Client: The target is FAD assembly factor SdhE from Sphingomonadales.

Target sequence: MLPDEELKRLHWRAHHRGTREADMMVGGFFDAHCASWNADERALFSRLLDEQDVDIMAWAIGTAEAPERFAGPMIDALKRLDYIRIAR

Starting binder: SFFASATKRERELIKEIKRRFGDVDVDKIAYGVKEAKELKTKEGLQLLDLASKVINFWENGAEPEVLRYLMRVLAEELEKYAEAVIKAQQ

Co-folded model of the target and the binder:
């Protein structure tokens, strides 16, 4: 799979979570970080997207700890919440 | 003073949460903030950090749906924290 096609699929998955808040948080995270990802990071993000939105968002907010399989820089970045768009 | 624990910004946030969500117990939320500052548990300090972020998002005009979601989560978690503290004192 070409990285461009992989990124297009990840973009669609990140932005079609089923609630506006999840679309904005998960999609916003993808938009802010995807250009810096290598193949392993894209694969990790794909696995993150397989998790339930309630879990992903709890990890981002810090009300639950992410499992060890996600421990690392990606979860650390998710927890910063600095990718949430200002309404302008 | 009586060592008032809530800042003005925290009190304004609690008022806004009450305005947005008619089903929240603002007395428990305020108690949760107070006890988080007094007891300094890991859980309490994490909720104070979340509250600080929510205040910043509110002041900077974050997307309304995300802000509403974060305020709801914060309110629910502060109520749960307050209830756990009250139960531990019984």
């Amino acid at each position: 799979m070409l990285p461009d096609e992989e990124l297009k699929r990840l973009h669609w998955r990140a932005h079609h979570r089923g609630t506006r808040e999840a679309d904005m948080m998960v999609g916003g995270f993808f938009d802010a970080h995807c250009a810096s990802w290598n193949a392993d990071e894209r694969a990790l993000f794909s696995r993150l997207l397989d998790e339930q939105d309630v879990d992903i968002m709890a990890w981002a907010i810090g009300t639950a700890e992410a499992p060890e399989r996600f421990a690392g820089p990606m979860i650390d970045a998710l927890k910063r919440l600095d990718y949430i768009r200002i309404a302008r | 003073s009586f060592f008032a624990s809530a800042t003005k910004r925290e009190r304004e946030l609690i008022k806004e949460i009450k305005r947005r969500f008619g089903d929240v117990d603002v007395d428990k939320i305020a108690y949760g903030v107070k006890e988080a500052k007094e007891l300094k548990t890991k859980e309490g300090l994490q909720l104070l950090d979340l509250a600080s972020k929510v205040i910043n998002f509110w002041e900077n005009g974050a997307e309304p749906e995300v802000l509403r979601y974060l305020m709801r989560v914060l309110a629910e978690e502060l109520e749960k924290y307050a209830e756990a503290v009250i139960k531990a004192q019984q």

Consultant: Every structure and outcome here is a computed prediction, not a measurement.

Client: What does L50->Q do? In the binder's third helix, L50 rests against target I61.

Consultant: It is predicted to impair binding severely, and no reliable bound arrangement emerges. A polar amide is probably a poor substitute for leucine against the hydrophobic side chain of I61.

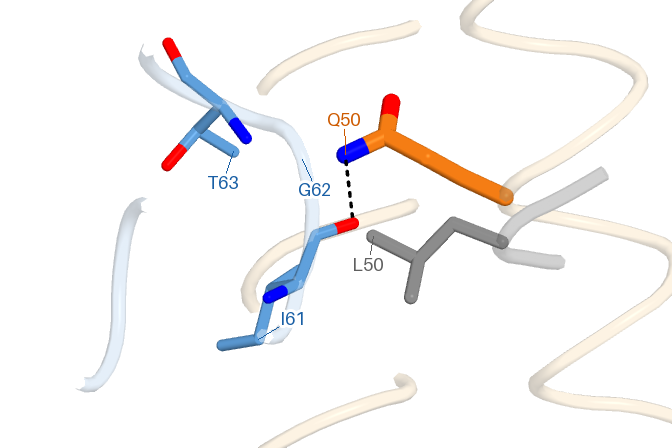
L50->Q beside target I61, G62 and T63, with the old side chain gray, the new one orange and target residues blue. Here and below, any dashes link polar atoms that lie close in one sampled model; the text counts only contacts that most of the models share.

Client: And E63->Y/Y69->R? Binder loop residue E63 touches target M24, R85 and A87, with a backbone hydrogen bond to R85. Y69, in the binder's fourth helix, meets target E21, M25, M57 and I61.

Consultant: Predicted affinity decreases sharply, leaving the new contacts uncertain. Arginine may suit that largely nonpolar patch badly, but either mutation could be responsible.

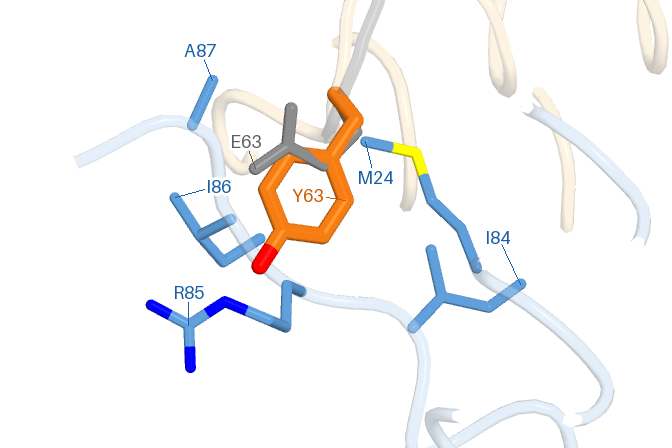
E63->Y, overlaid on the earlier design's pose, near target M24, R85 and A87.

Client: How about N60->Q/Y69->E? N60, in the third helix, only grazes target I86, while Y69 lies against the patch around target M57.

Consultant: The pair is predicted to be very harmful, with no dependable pose. I suspect the loss of the ring and a negative charge near target E21, though the two mutations aren't separated.

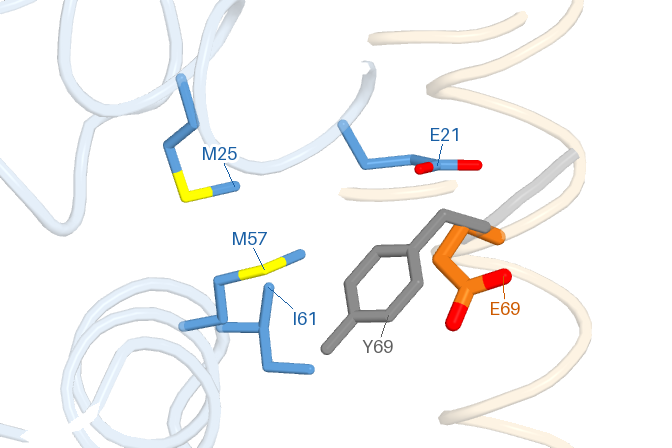
Y69->E with target E21, M25, M57 and I61.

Client: What if that same tyrosine changes alone, as Y69->H?

Consultant: That is predicted to be harmless, and the starting design remains the current lead. H69 keeps target E21 and M57 but no longer packs against M25 or I61. A smaller, polar aromatic ring apparently suffices.

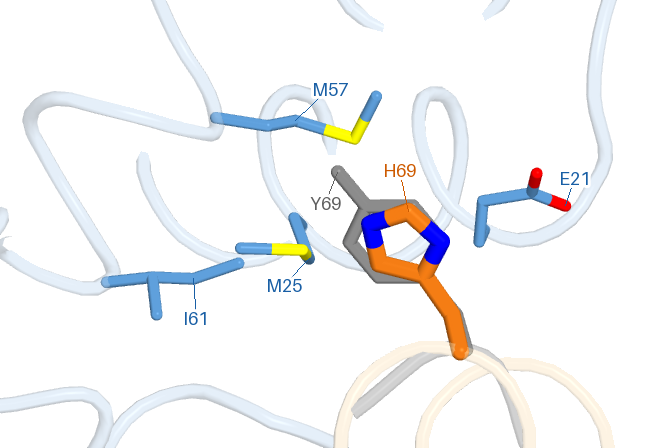
Y69->H with target E21, M25, M57 and I61.

Client: Consider N60->R/E63->D, changing the residue that grazes target I86 and the one bonded to target R85.

Consultant: Predicted affinity is about unchanged, so neither is kept. R60 settles against target I86. D63 retains target M24 and the R85 backbone bond, loses packing with R85 and A87, and forms a salt bridge with target R20. Gains and losses may balance.

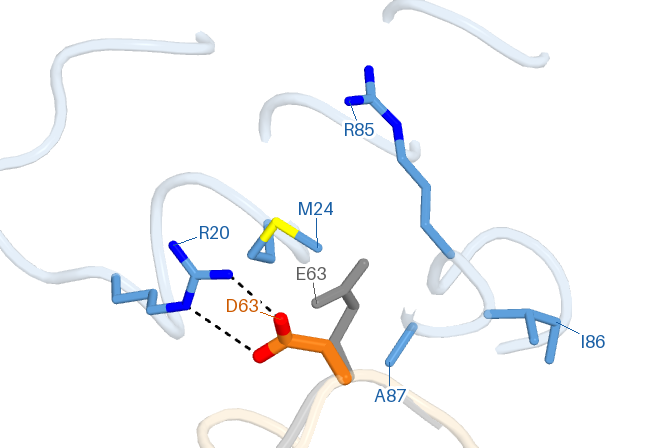
E63->D near target R20, M24, R85 and A87.

Client: What about reversing the charge beside target M24 and R85 with E63->R?

Consultant: This design is predicted to bind far more weakly, and its placement is unreliable. With target R20 and R85 nearby, another positive charge is plausibly repelled where an acid fits.

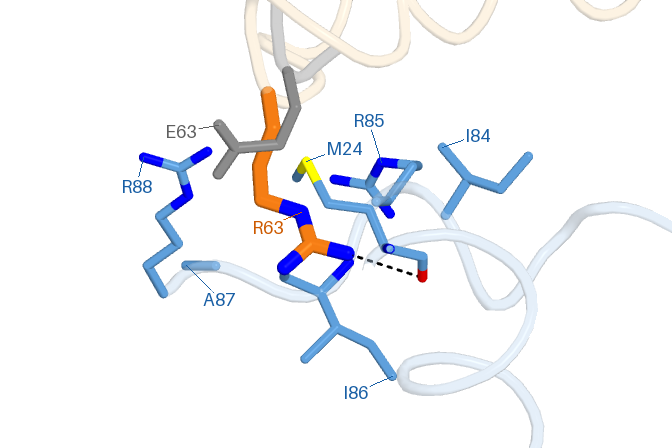
E63->R near target M24, R85, A87 and R88.

Client: And L50->K/P64->V? L50 contacts target I61, and P64, opening the fourth helix, just brushes target A87.

Consultant: Together they are predicted to impair binding greatly, with no trustworthy complex. Lysine, like glutamine, probably spoils the hydrophobic contact, although losing proline's rigidity could also matter.

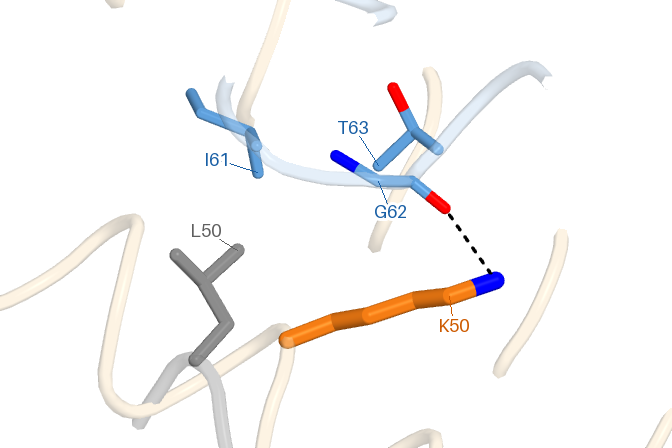
L50->K beside target I61, G62 and T63.

Client: L70, on the fourth helix, also leans on target I61. What happens with L70->E?

Consultant: It is predicted to be harmful, and the binder's position becomes uncertain. Burying a carboxylate against isoleucine would mean shedding water without gaining a polar partner, a likely cause.

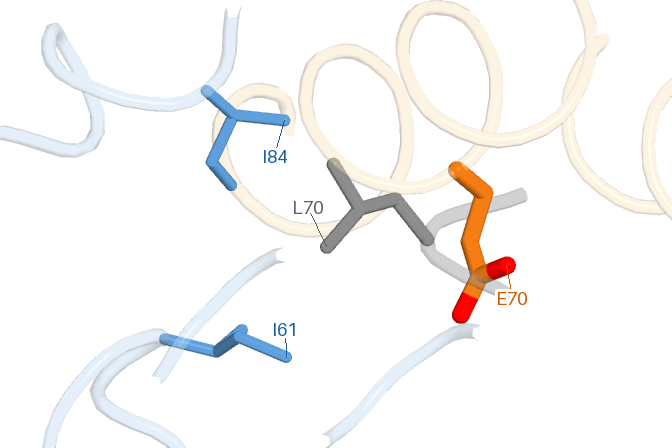
L70->E with target I61 and I84.

Client: What does N60->R do alone, given asparagine's marginal contact with target I86?

Consultant: It is predicted to improve binding, and this design becomes the current lead. R60 packs against target I86, presumably because its longer chain reaches further. That suggests E63->D offset the benefit when they were paired.

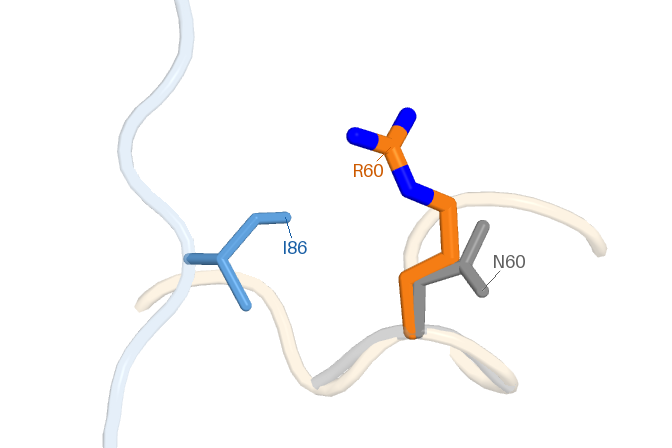
N60->R beside target I86.

Client: In this lead, Y69 touches target E21, M57 and I61. How does Y69->K fare?

Consultant: Predicted affinity decreases steeply, with no credible pose. Any attraction to target E21 seems insufficient to replace a ring's flat packing surface.

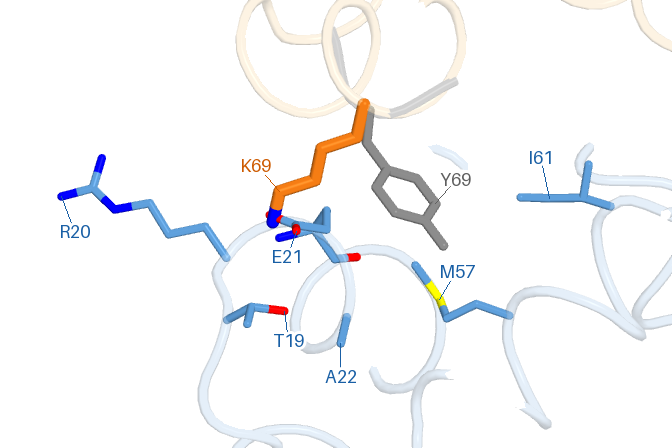
Y69->K, overlaid on the earlier design's pose, near target E21, M57 and I61.

Client: And Y69->R/V73->L? V73 sits a helical turn beyond that tyrosine, against target I61.

Consultant: The combination is predicted to be highly harmful, and its contacts can't be assigned. That fits a need for a ring at binder position 69, but leaves leucine's own effect unknown.

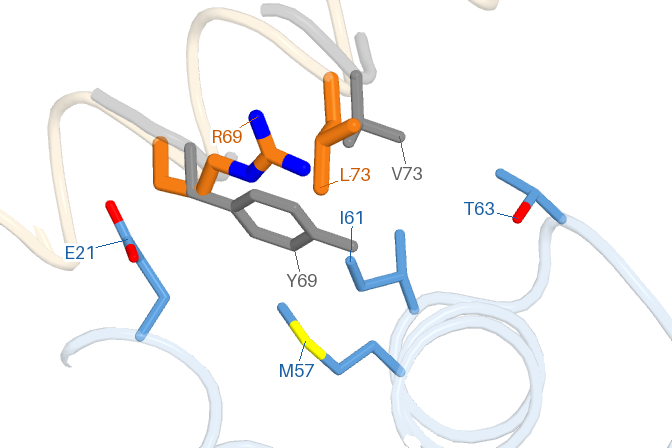
Y69->R/V73->L with target E21, M57, I61 and T63.

Client: What about F2->S? F2 lies in a loop at the binder's N-terminus and has no consistent target contact.

Consultant: This design is predicted to bind more tightly and becomes the current lead, retaining R60. S2 makes no lasting contact either, so the interface doesn't explain the gain.

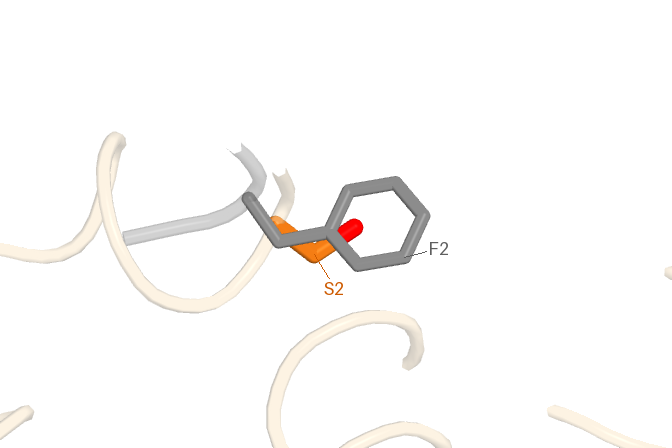
F2->S, with no target residue close enough to be drawn.

Client: In the third helix, binder Q46 hydrogen-bonds to target E65. What does Q46->R change?

Consultant: It is predicted to be harmless, without enough benefit to carry forward. R46 instead bonds to the backbone of target I61 and touches G62, while binder K53 gains a hydrogen bond to the backbone of target R80. The exchange appears roughly even.

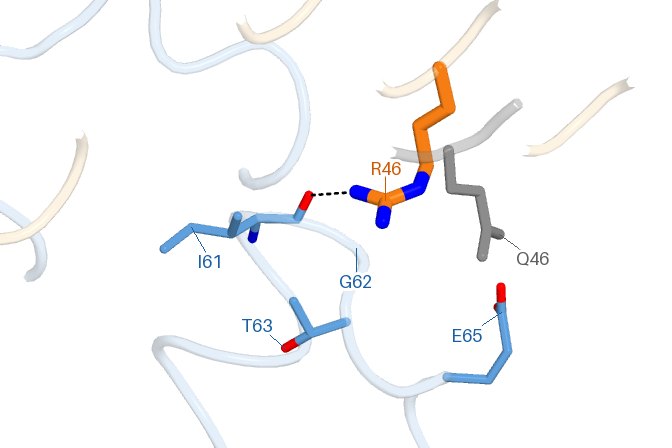
Q46->R near target I61, G62, T63 and E65.

Client: Y69 now contacts target E21, M25 and M57. Suppose Y69->F removes just its hydroxyl?

Consultant: That is predicted to impair binding strongly. F69 keeps those neighbours and adds target I61, so lost contacts don't account for it. Since histidine is tolerated, I infer that the ring needs a polar group, perhaps because target E21 is close.

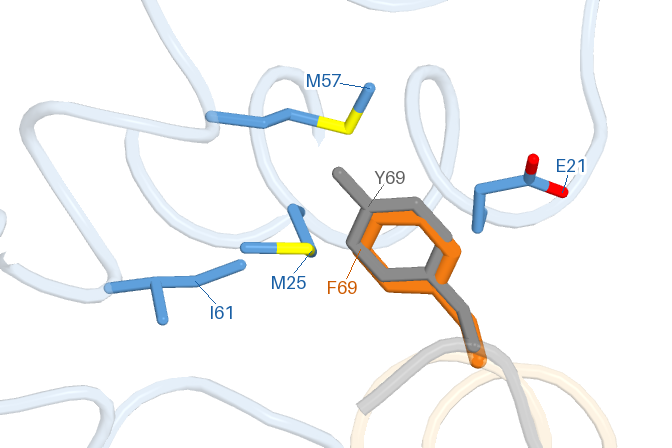
Y69->F with target E21, M25, M57 and I61.

Client: And Y69->K against that same patch, now that the lead carries S2?

Consultant: Again the design is predicted to bind much more weakly, without a settled pose. Polarity without a ring seems inadequate too.

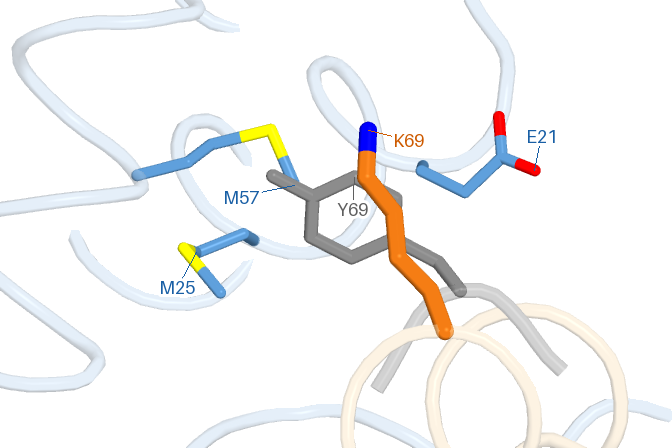
Y69->K with target E21, M25 and M57.

Client: How about A62->M/V66->I? Binder loop residue A62 skims target I84 through A87. V66, in the fourth helix, nestles against target M24, M25 and I84.

Consultant: Predicted affinity decreases greatly. M62 packs against target I84 and I66 adds target E21, but binder F57 loses its contact with I84. The extra bulk may crowd this area, though neither mutation can be singled out.

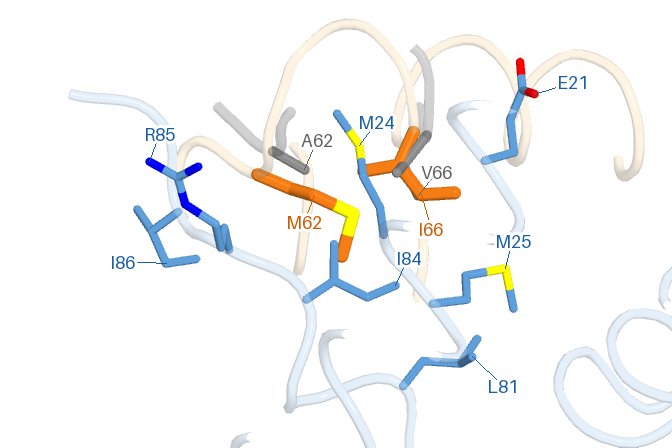
A62->M/V66->I near target E21, M24, M25 and I84.

Client: What of L47->I/F57->L, both in the third helix? L47 has no persistent target contact, while F57 lies against target L81 and I84.

Consultant: The pair is predicted to be helpful, and joins S2 and R60 in the current lead. I47 still lacks a regular partner, and L57 keeps only target I84. Leucine may fit more comfortably, or I47 may adjust the binder's own packing; the credit can't be divided.

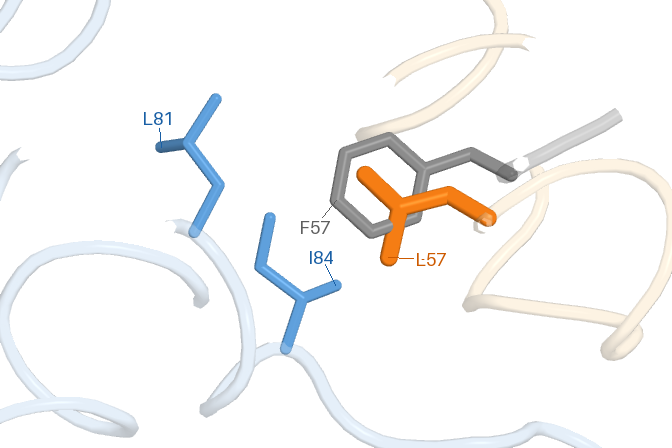
F57->L beside target L81 and I84.

Client: And A62->E, where alanine lightly brushes the target's I84 to A87 stretch?

Consultant: It is predicted to be very harmful. E62 only grazes target I86 and A87, binder E63 loses its backbone bond and packing with target R85, and binder Y69 loses target M25. The larger, charged side chain probably pushes the loops out of alignment.

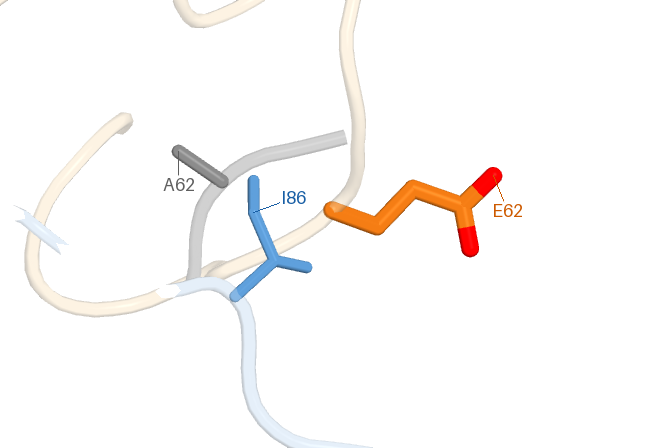
A62->E beside target I86, with the old binder overlaid on the new pose.

Client: In the same binder loop, G61 makes a backbone hydrogen bond with target A87. What does G61->W do?

Consultant: It is predicted to impair binding, so the lead stands. The bond survives, and the contacts offer no clear explanation. The loop may prefer a backbone shape that glycine adopts more easily.

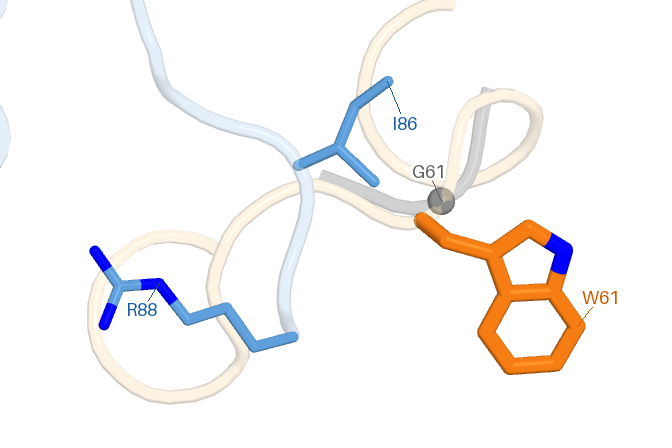
G61->W near target I86 and R88.

Client: Which design comes out best overall?

Consultant: The one carrying F2->S/L47->I/F57->L/N60->R. It is predicted to bind far more tightly than the start, with a confidently modelled interface.

Its sequence is: SSFASATKRERELIKEIKRRFGDVDVDKIAYGVKEAKELKTKEGLQILDLASKVINLWERGAEPEVLRYLMRVLAEELEKYAEAVIKAQQ

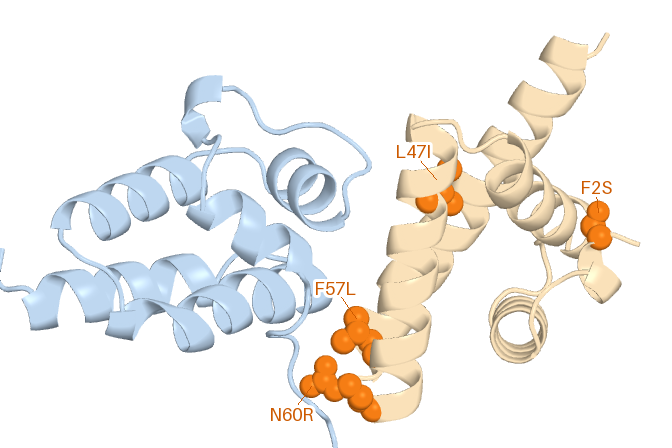
The whole final complex, with the target pale blue, the binder pale orange and side chains that differ from the start as orange spheres.

Client: So what does this target want from a binder?

Consultant: The predictions favor hydrophobic packing with polar groups at its edges. Binder L50, L70 and V73 gather around target I61, V66 covers target M24, M25 and I84, and L57 also meets I84. Binder position 69 does best with a polar aromatic, tyrosine or histidine, facing target E21 and M57, and position 60 with arginine reaching target I86.

They also favor a binder loop that hydrogen-bonds to the backbone of target R85 and A87, with glycine at 61, a small residue such as alanine at 62 and an acid, preferably glutamate, at 63. On the binder, they argue against polar or charged replacements at 50 and 70, bulk at 61 or 62, a positive charge at 63, and phenylalanine or a flexible charged side chain at 69.